The binder covers a largely helical surface of the DNA-binding protein Rv2175c wHTH domain-containing protein from Pseudonardiales, where a tryptophan and several other hydrophobic residues lie beside charged side chains and flanking loops. The binder is a nanobody (VHH), numbered sequentially along its chain.

Target sequence: MSENVSRPVSTGFFSIREVGWILGVDASEVSRLIRVGVLPAVRRRGRLVVPAHAVARLLPAPGDGGQR

Starting binder: EVKLVESGGGLVQPGGSLRLSCAASGRTDGVVNMGWYRQTPGKQRDLVAGINSGGRPTYGDSVKGRFTISRDNTKNTVYLQMNSLKPEDTAVYYCAAVEINPDILDLTRYWGQGTQVTVSS

Structure prediction before any mutation:
Amino acid sequence: MSENVSRPVSTGFFSIREVGWILGVDASEVSRLIRVGVLPAVRRRGRLVVPAHAVARLLPAPGDGGQR
Amino acid sequence: EVKLVESGGGLVQPGGSLRLSCAASGRTDGVVNMGWYRQTPGKQRDLVAGINSGGRPTYGDSVKGRFTISRDNTKNTVYLQMNSLKPEDTAVYYCAAVEINPDILDLTRYWGQGTQVTVSS
Repeated sequence: MSENVSRPVSTGFFSIREVGWILGVDASEVSRLIRVGVLPAVRRRGRLVVPAHAVARLLPAPGDGGQR
Repeated sequence: EVKLVESGGGLVQPGGSLRLSCAASGRTDGVVNMGWYRQTPGKQRDLVAGINSGGRPTYGDSVKGRFTISRDNTKNTVYLQMNSLKPEDTAVYYCAAVEINPDILDLTRYWGQGTQVTVSS
């Protein structure tokens, strides 16, 4: 049994608070970025969520091997 | 793979305190964020407190001022100090880590197995 390692569930989207956590900004700033079109958002189950790849493109990644 | 080992959950009286610990091991060099989520029955899993690689914390509104997240950079371990606990804090708490893969510009989230926190009145 090799599975003490947890696997993600629903890894394709993040909530507003999660995006703020990942980007290092307040939730209000995340909402502003969505409003002005910097971040895409979709509605799922009554909540706005942001695709994970869109969040990744804004990160100042520690290993910046492919960042545009 | 990242392995997350949680400890510190349990039963506590209202007004009490608990400290949760989560140690990350394995391939941790790509982990950019660690944090704690909680889930109550009938609700989605919500971020309670998170900390980025630079040490900046993020808190949910209902726990600000009561919960403190911190990180031990030498041990890849995050802690959640939970003070002034209320029955509303009763939930399963999950440690989470986010790993970036810069080659495909994607994020992977890893979960611990969860630990029950019960605040009984």

All structures and binding outcomes here are computed rather than measured. Each variant mutates the reference, the best design so far, and is compared with it. The starting binder is the first reference.

## Variant 1: N33->E/R56->S

Binder N33 in CDR1 lies against target W21 and I22 and hydrogen-bonds to the W21 backbone. Binder R56 in CDR2 touches target G24 and bonds to its backbone. Due to these mutations, the predicted interaction is undermined. No reliable pose emerges, so neither the longer, acidic glutamate nor the short serine can be singled out.

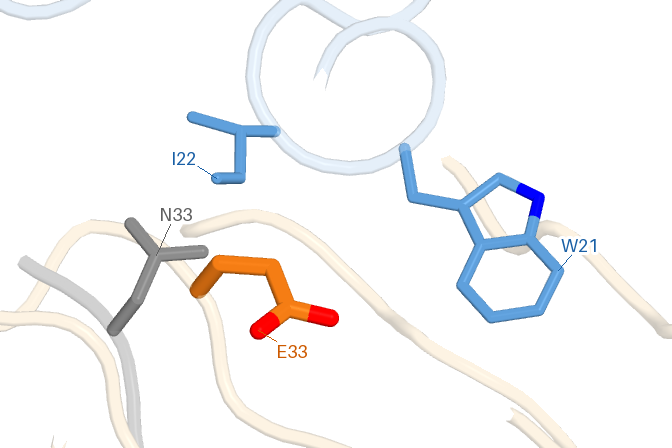
N33->E beside target W21 and I22, with the old side chain gray, the new one orange and target residues blue. In every panel, a dashed line is a polar contact in that particular model; a bond that most other predictions lack is treated as absent in the text.

## Variant 2: N33->W/L107->F

Binder N33 adjoins target W21 and I22, while L107 in CDR3 covers target F14, I22, V55 and A56. With this pair, predicted binding suffers. The binder cannot be placed confidently. Either aromatic ring might crowd a site that held a smaller residue.

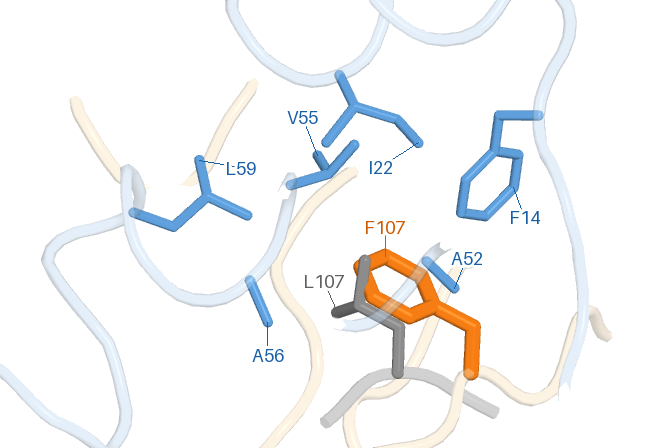
L107->F among target F14, I22, V55 and A56.

## Variant 3: R56->Y

Binder R56, which touches target G24 and bonds to its backbone, alone becomes tyrosine. The change is neutral for predicted binding, and the reference stands. Tyrosine keeps the contact without the hydrogen bond, while binder D106 gains a bond to target S10. The arginine's bond appears dispensable or readily offset.

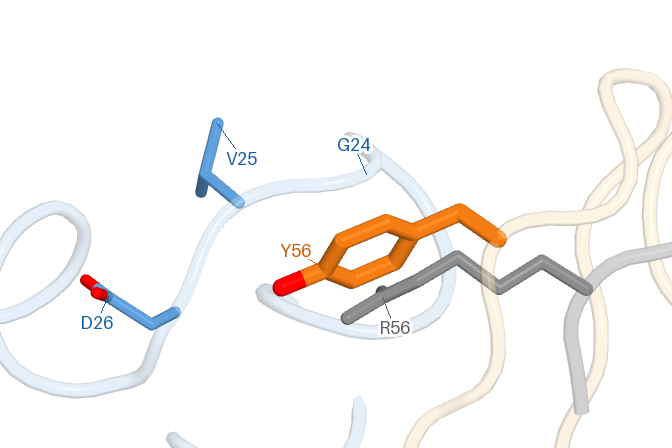
R56->Y beside target G24, V25 and D26.

## Variant 4: V32->I/G50->L

V32 in CDR1 has no consistent target contact, and G50 in CDR2 grazes target W21. Due to these enlargements, the modelled interaction is weakened. No dependable pose results. Leucine may lack room beside the tryptophan, although the isoleucine could also contribute.

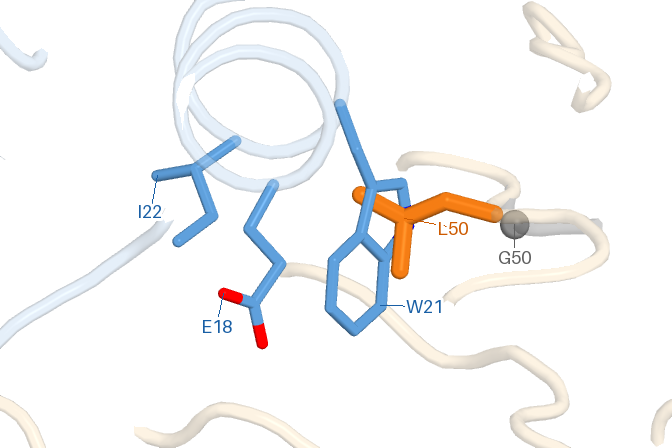
G50->L, laid onto the earlier design's pose, near target E18, W21 and I22.

## Variant 5: I100->L/P102->L

In CDR3, I100 rests against target L59 and P62, whereas binder P102 makes no lasting contact. With leucine at both positions, predicted binding improves, and this variant becomes the reference. Binder L100 meets target A56 and L59, binder L102 takes over target P62, and binder L105 reaches target A56. Broader hydrophobic coverage plausibly explains the gain, which belongs to the pair.

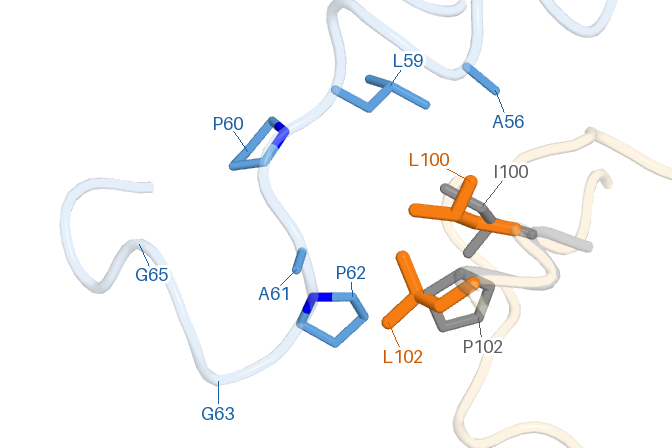
I100->L/P102->L near target A56, L59, P60, A61 and P62.

## Variant 6: L100->Y

Binder L100, now against target A56 and L59, becomes tyrosine. The change is expected to be neutral for binding and is not retained. The ring additionally reaches target A61 and P62, but binder L105 loses target A56 and R57. These effects may cancel.

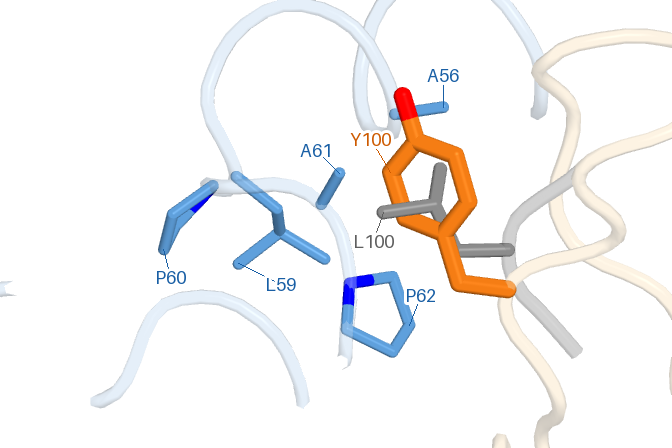
L100->Y beside target A56, L59, A61 and P62.

## Variant 7: G35->Y/T108->V

G35 in CDR1 lightly brushes target W21, and T108 in CDR3 has no stable contact in the reference. Due to these mutations, the predicted interaction is severely undermined. The complex has no trustworthy pose. A tyrosine replacing glycine could obstruct the space around target W21, though its effect is not separated from the valine's.

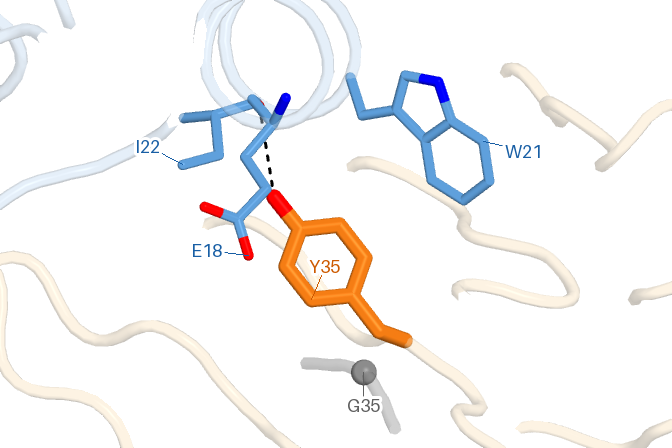
G35->Y near target E18, W21 and I22.

## Variant 8: L107->G

Glycine removes the binder side chain that covers target F14, I22, V55, A56 and L59. Predicted binding is essentially unaffected, and the reference keeps leucine. The pose shifts, leaving glycine skimming target V9 and T11. Binder V98 and L100 reach target F14, and the latter also meets target I22, while hydrogen bonds to the target W21 and H53 backbones disappear. Neighboring hydrophobic residues seem to compensate.

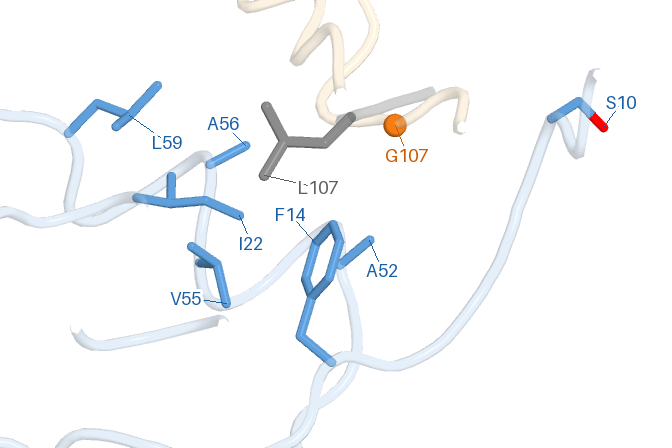
L107->G near target F14, I22, V55, A56 and L59.

## Variant 9: N33->M/N52->W

Binder N33 contacts target W21 and I22, and N52 in CDR2 only just reaches target W21 and G24. The double change greatly hurts predicted binding. No pose is assigned with confidence. Added bulk near target W21 is a possible cause, but either mutation could be responsible.

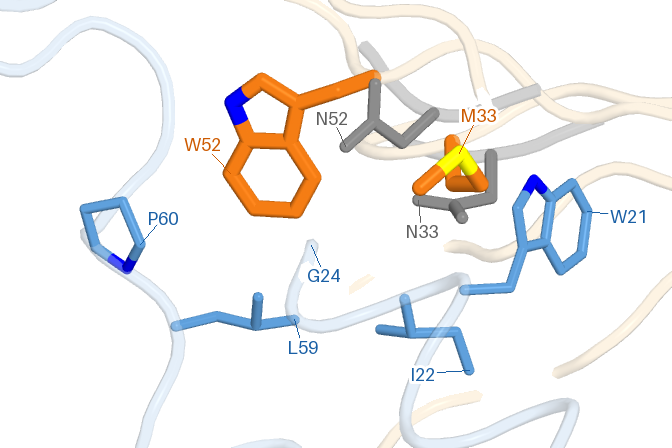
N33->M/N52->W around target W21, I22 and G24.

## Variant 10: N33->D/R56->Q

Binder N33 and R56 bond to the backbones of target W21 and G24, respectively, and the arginine also lies along target G24 and V25. Due to this pair, the computed interaction is weakened. Aspartate keeps its packing but loses the bond, while glutamine does the reverse. Binder L47 also loses its backbone bond to target R17. Aspartate lacks asparagine's side-chain donor and places a charge beside hydrophobic groups, which may explain part of the decline.

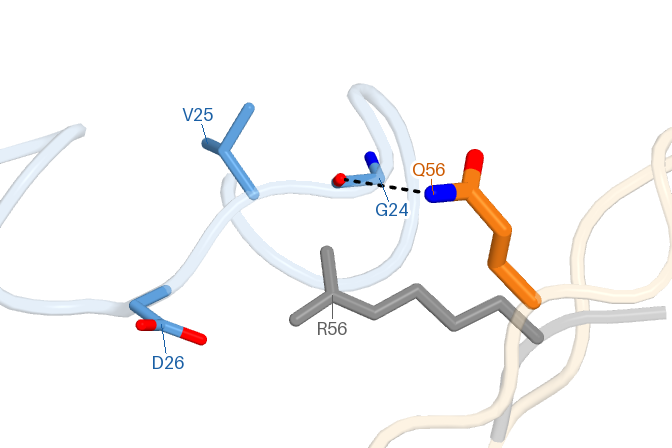
R56->Q beside target G24, V25 and D26.

## Variant 11: Y59->F

Y59 in CDR2, in marginal contact with target R17, loses its hydroxyl. Predicted binding is about the same, and the mutation is not kept. Phenylalanine is equally peripheral, suggesting that the hydroxyl contributes little.

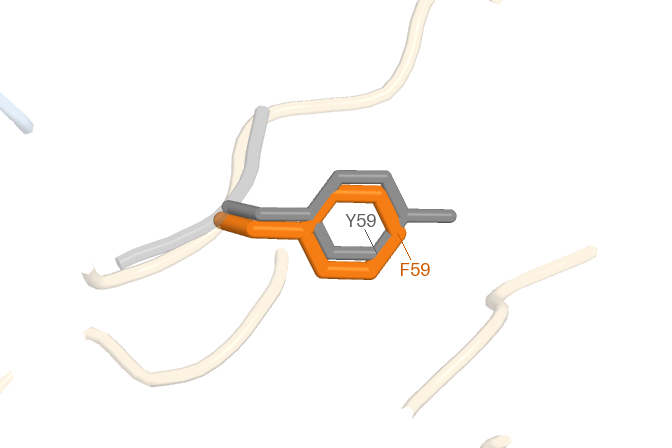
Y59->F, with no target residue close enough to be drawn.

## Variant 12: N52->S/D106->I

Binder N52 grazes target W21 and G24, while D106 in CDR3 touches target H53 and bonds to its backbone. The combined change hurts predicted binding. Serine only brushes target W21, isoleucine only brushes target T11, and binder L107 loses target I22. Isoleucine's side chain cannot hydrogen-bond, so CDR3 may lose a tether, although a role for serine is not excluded.

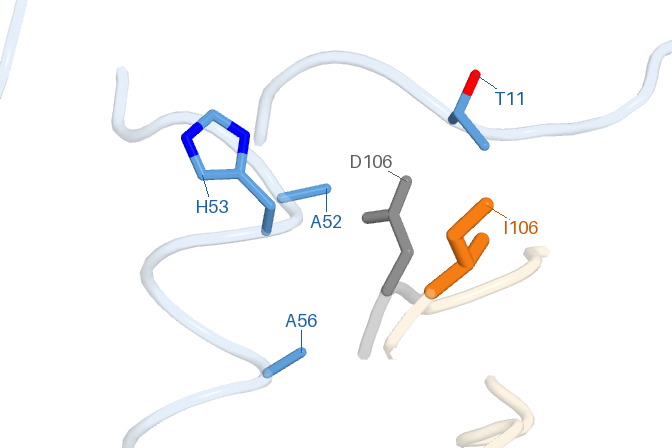
D106->I near target T11, A52, H53 and A56.

## Variant 13: N33->A

Binder N33, which lies against target W21 and I22 and bonds to the W21 backbone, is shortened to alanine. Due to this mutation, the predicted interaction is greatly reinforced, and the variant becomes the reference. Alanine keeps both contacts without the bond. Binder V32, N52 and V98 gain contacts with target L59, G24 and I22, respectively. A small nonpolar side chain probably lets all three loops settle closer and avoids the cost of burying an amide.

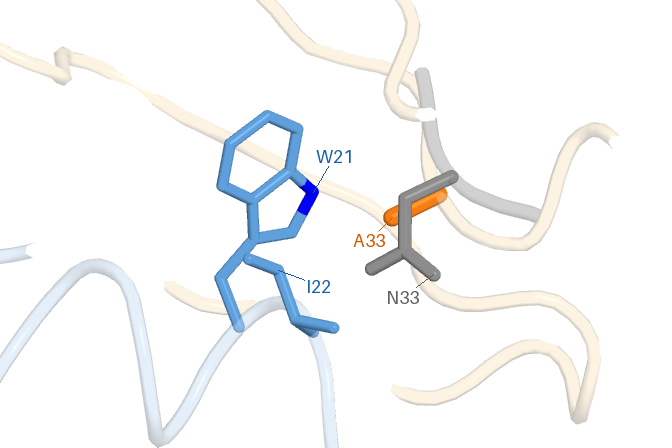
N33->A against target W21 and I22.

## Variant 14: R56->F

Binder R56 now runs along target G24, V25 and D26 and bonds to the V25 backbone. With phenylalanine here, modelled binding is largely unaffected, and arginine stays. The ring keeps target G24 and V25. Binder N52 loses target G24, while binder R109 gains a bond to the target F13 backbone. As with tyrosine, aromatic packing seems adequate at this loop.

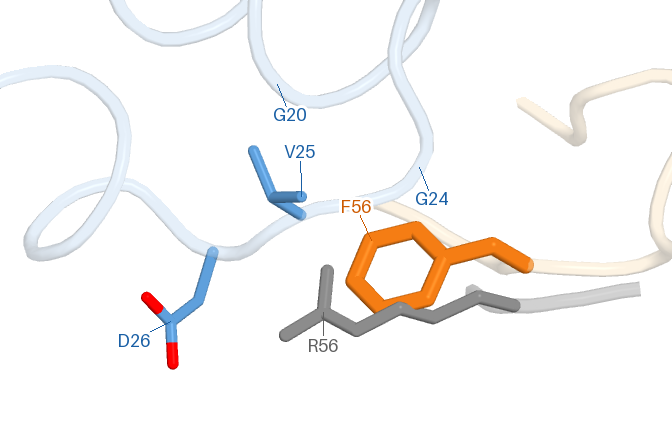
R56->F beside target G20, G24, V25 and D26.

## Variant 15: V98->P/L107->V

In CDR3, V98 contacts target W21 and I22, and binder L107 covers target F14, I22, V55 and A56. The change is neutral for predicted binding and is not carried forward. Proline keeps both contacts, while valine retains target F14 and A56. Binder N52 gains bonds to the target W21 and I22 backbones, perhaps offsetting the separation of binder A33 from target I22 and binder D106 from target H53.

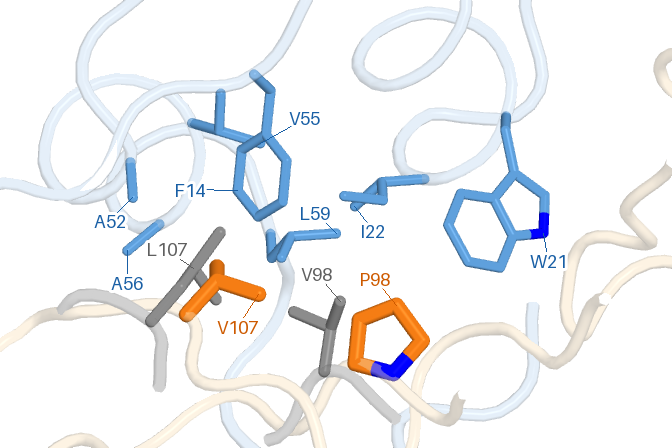
V98->P/L107->V near target F14, W21, I22 and A56.

## Variant 16: G50->A/L102->Q

Binder G50 skims target W21, and binder L102 rests on target A61 and P62. Due to these mutations, the predicted interaction is severely undermined. Alanine presses against target W21, and glutamine keeps only target A61. Binder L47 and R56 lose their hydrogen bonds to target R17 and V25, although new contacts include a salt bridge from binder R56 to target D26. The added methyl may displace the binder, or polar glutamine may suit the nonpolar loop poorly.

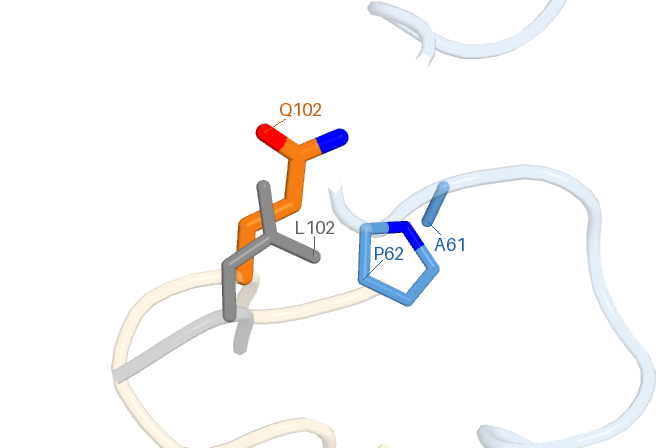
L102->Q beside target A61 and P62.

## Final design

The best design is variant 13, carrying N33->A/I100->L/P102->L. Its predicted binding is far better than that of the starting binder, and its interface is modelled with moderate confidence.

Final binder: EVKLVESGGGLVQPGGSLRLSCAASGRTDGVVAMGWYRQTPGKQRDLVAGINSGGRPTYGDSVKGRFTISRDNTKNTVYLQMNSLKPEDTAVYYCAAVELNLDILDLTRYWGQGTQVTVSS

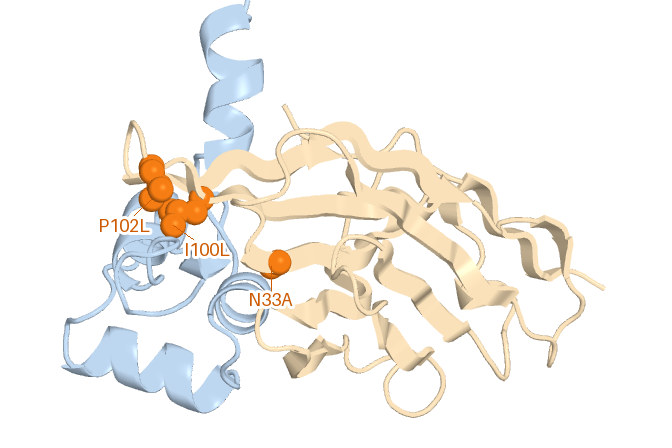
The final complex, with the target pale blue, the binder pale orange and side chains that differ from the start as orange spheres.

The predictions favor a close fit around target W21 and I22. Binder A33, Y37, L47, T58 and V98 surround the tryptophan, and the backbones of binder M34 and I51 hydrogen-bond to it. A small nonpolar residue at binder position 33 is the best-supported preference. Binder Y37 and R109 give target E18 a hydrogen bond and a salt bridge, though neither is varied.

In CDR3, the predictions favor leucines at 100 and 102 together, covering target A56, A61 and P62, and possibly a hydrogen-bonding residue at 106. Binder position 107 tolerates smaller residues when neighboring contacts adjust, 100 tolerates tyrosine, and 56 accepts arginine or an aromatic ring.

The predictions argue against bulk or negative charge at binder position 33, enlargement of binder G35 or G50, a large ring at 52 and a polar residue at 102. Each of these cautions rests on paired mutations and remains an inference.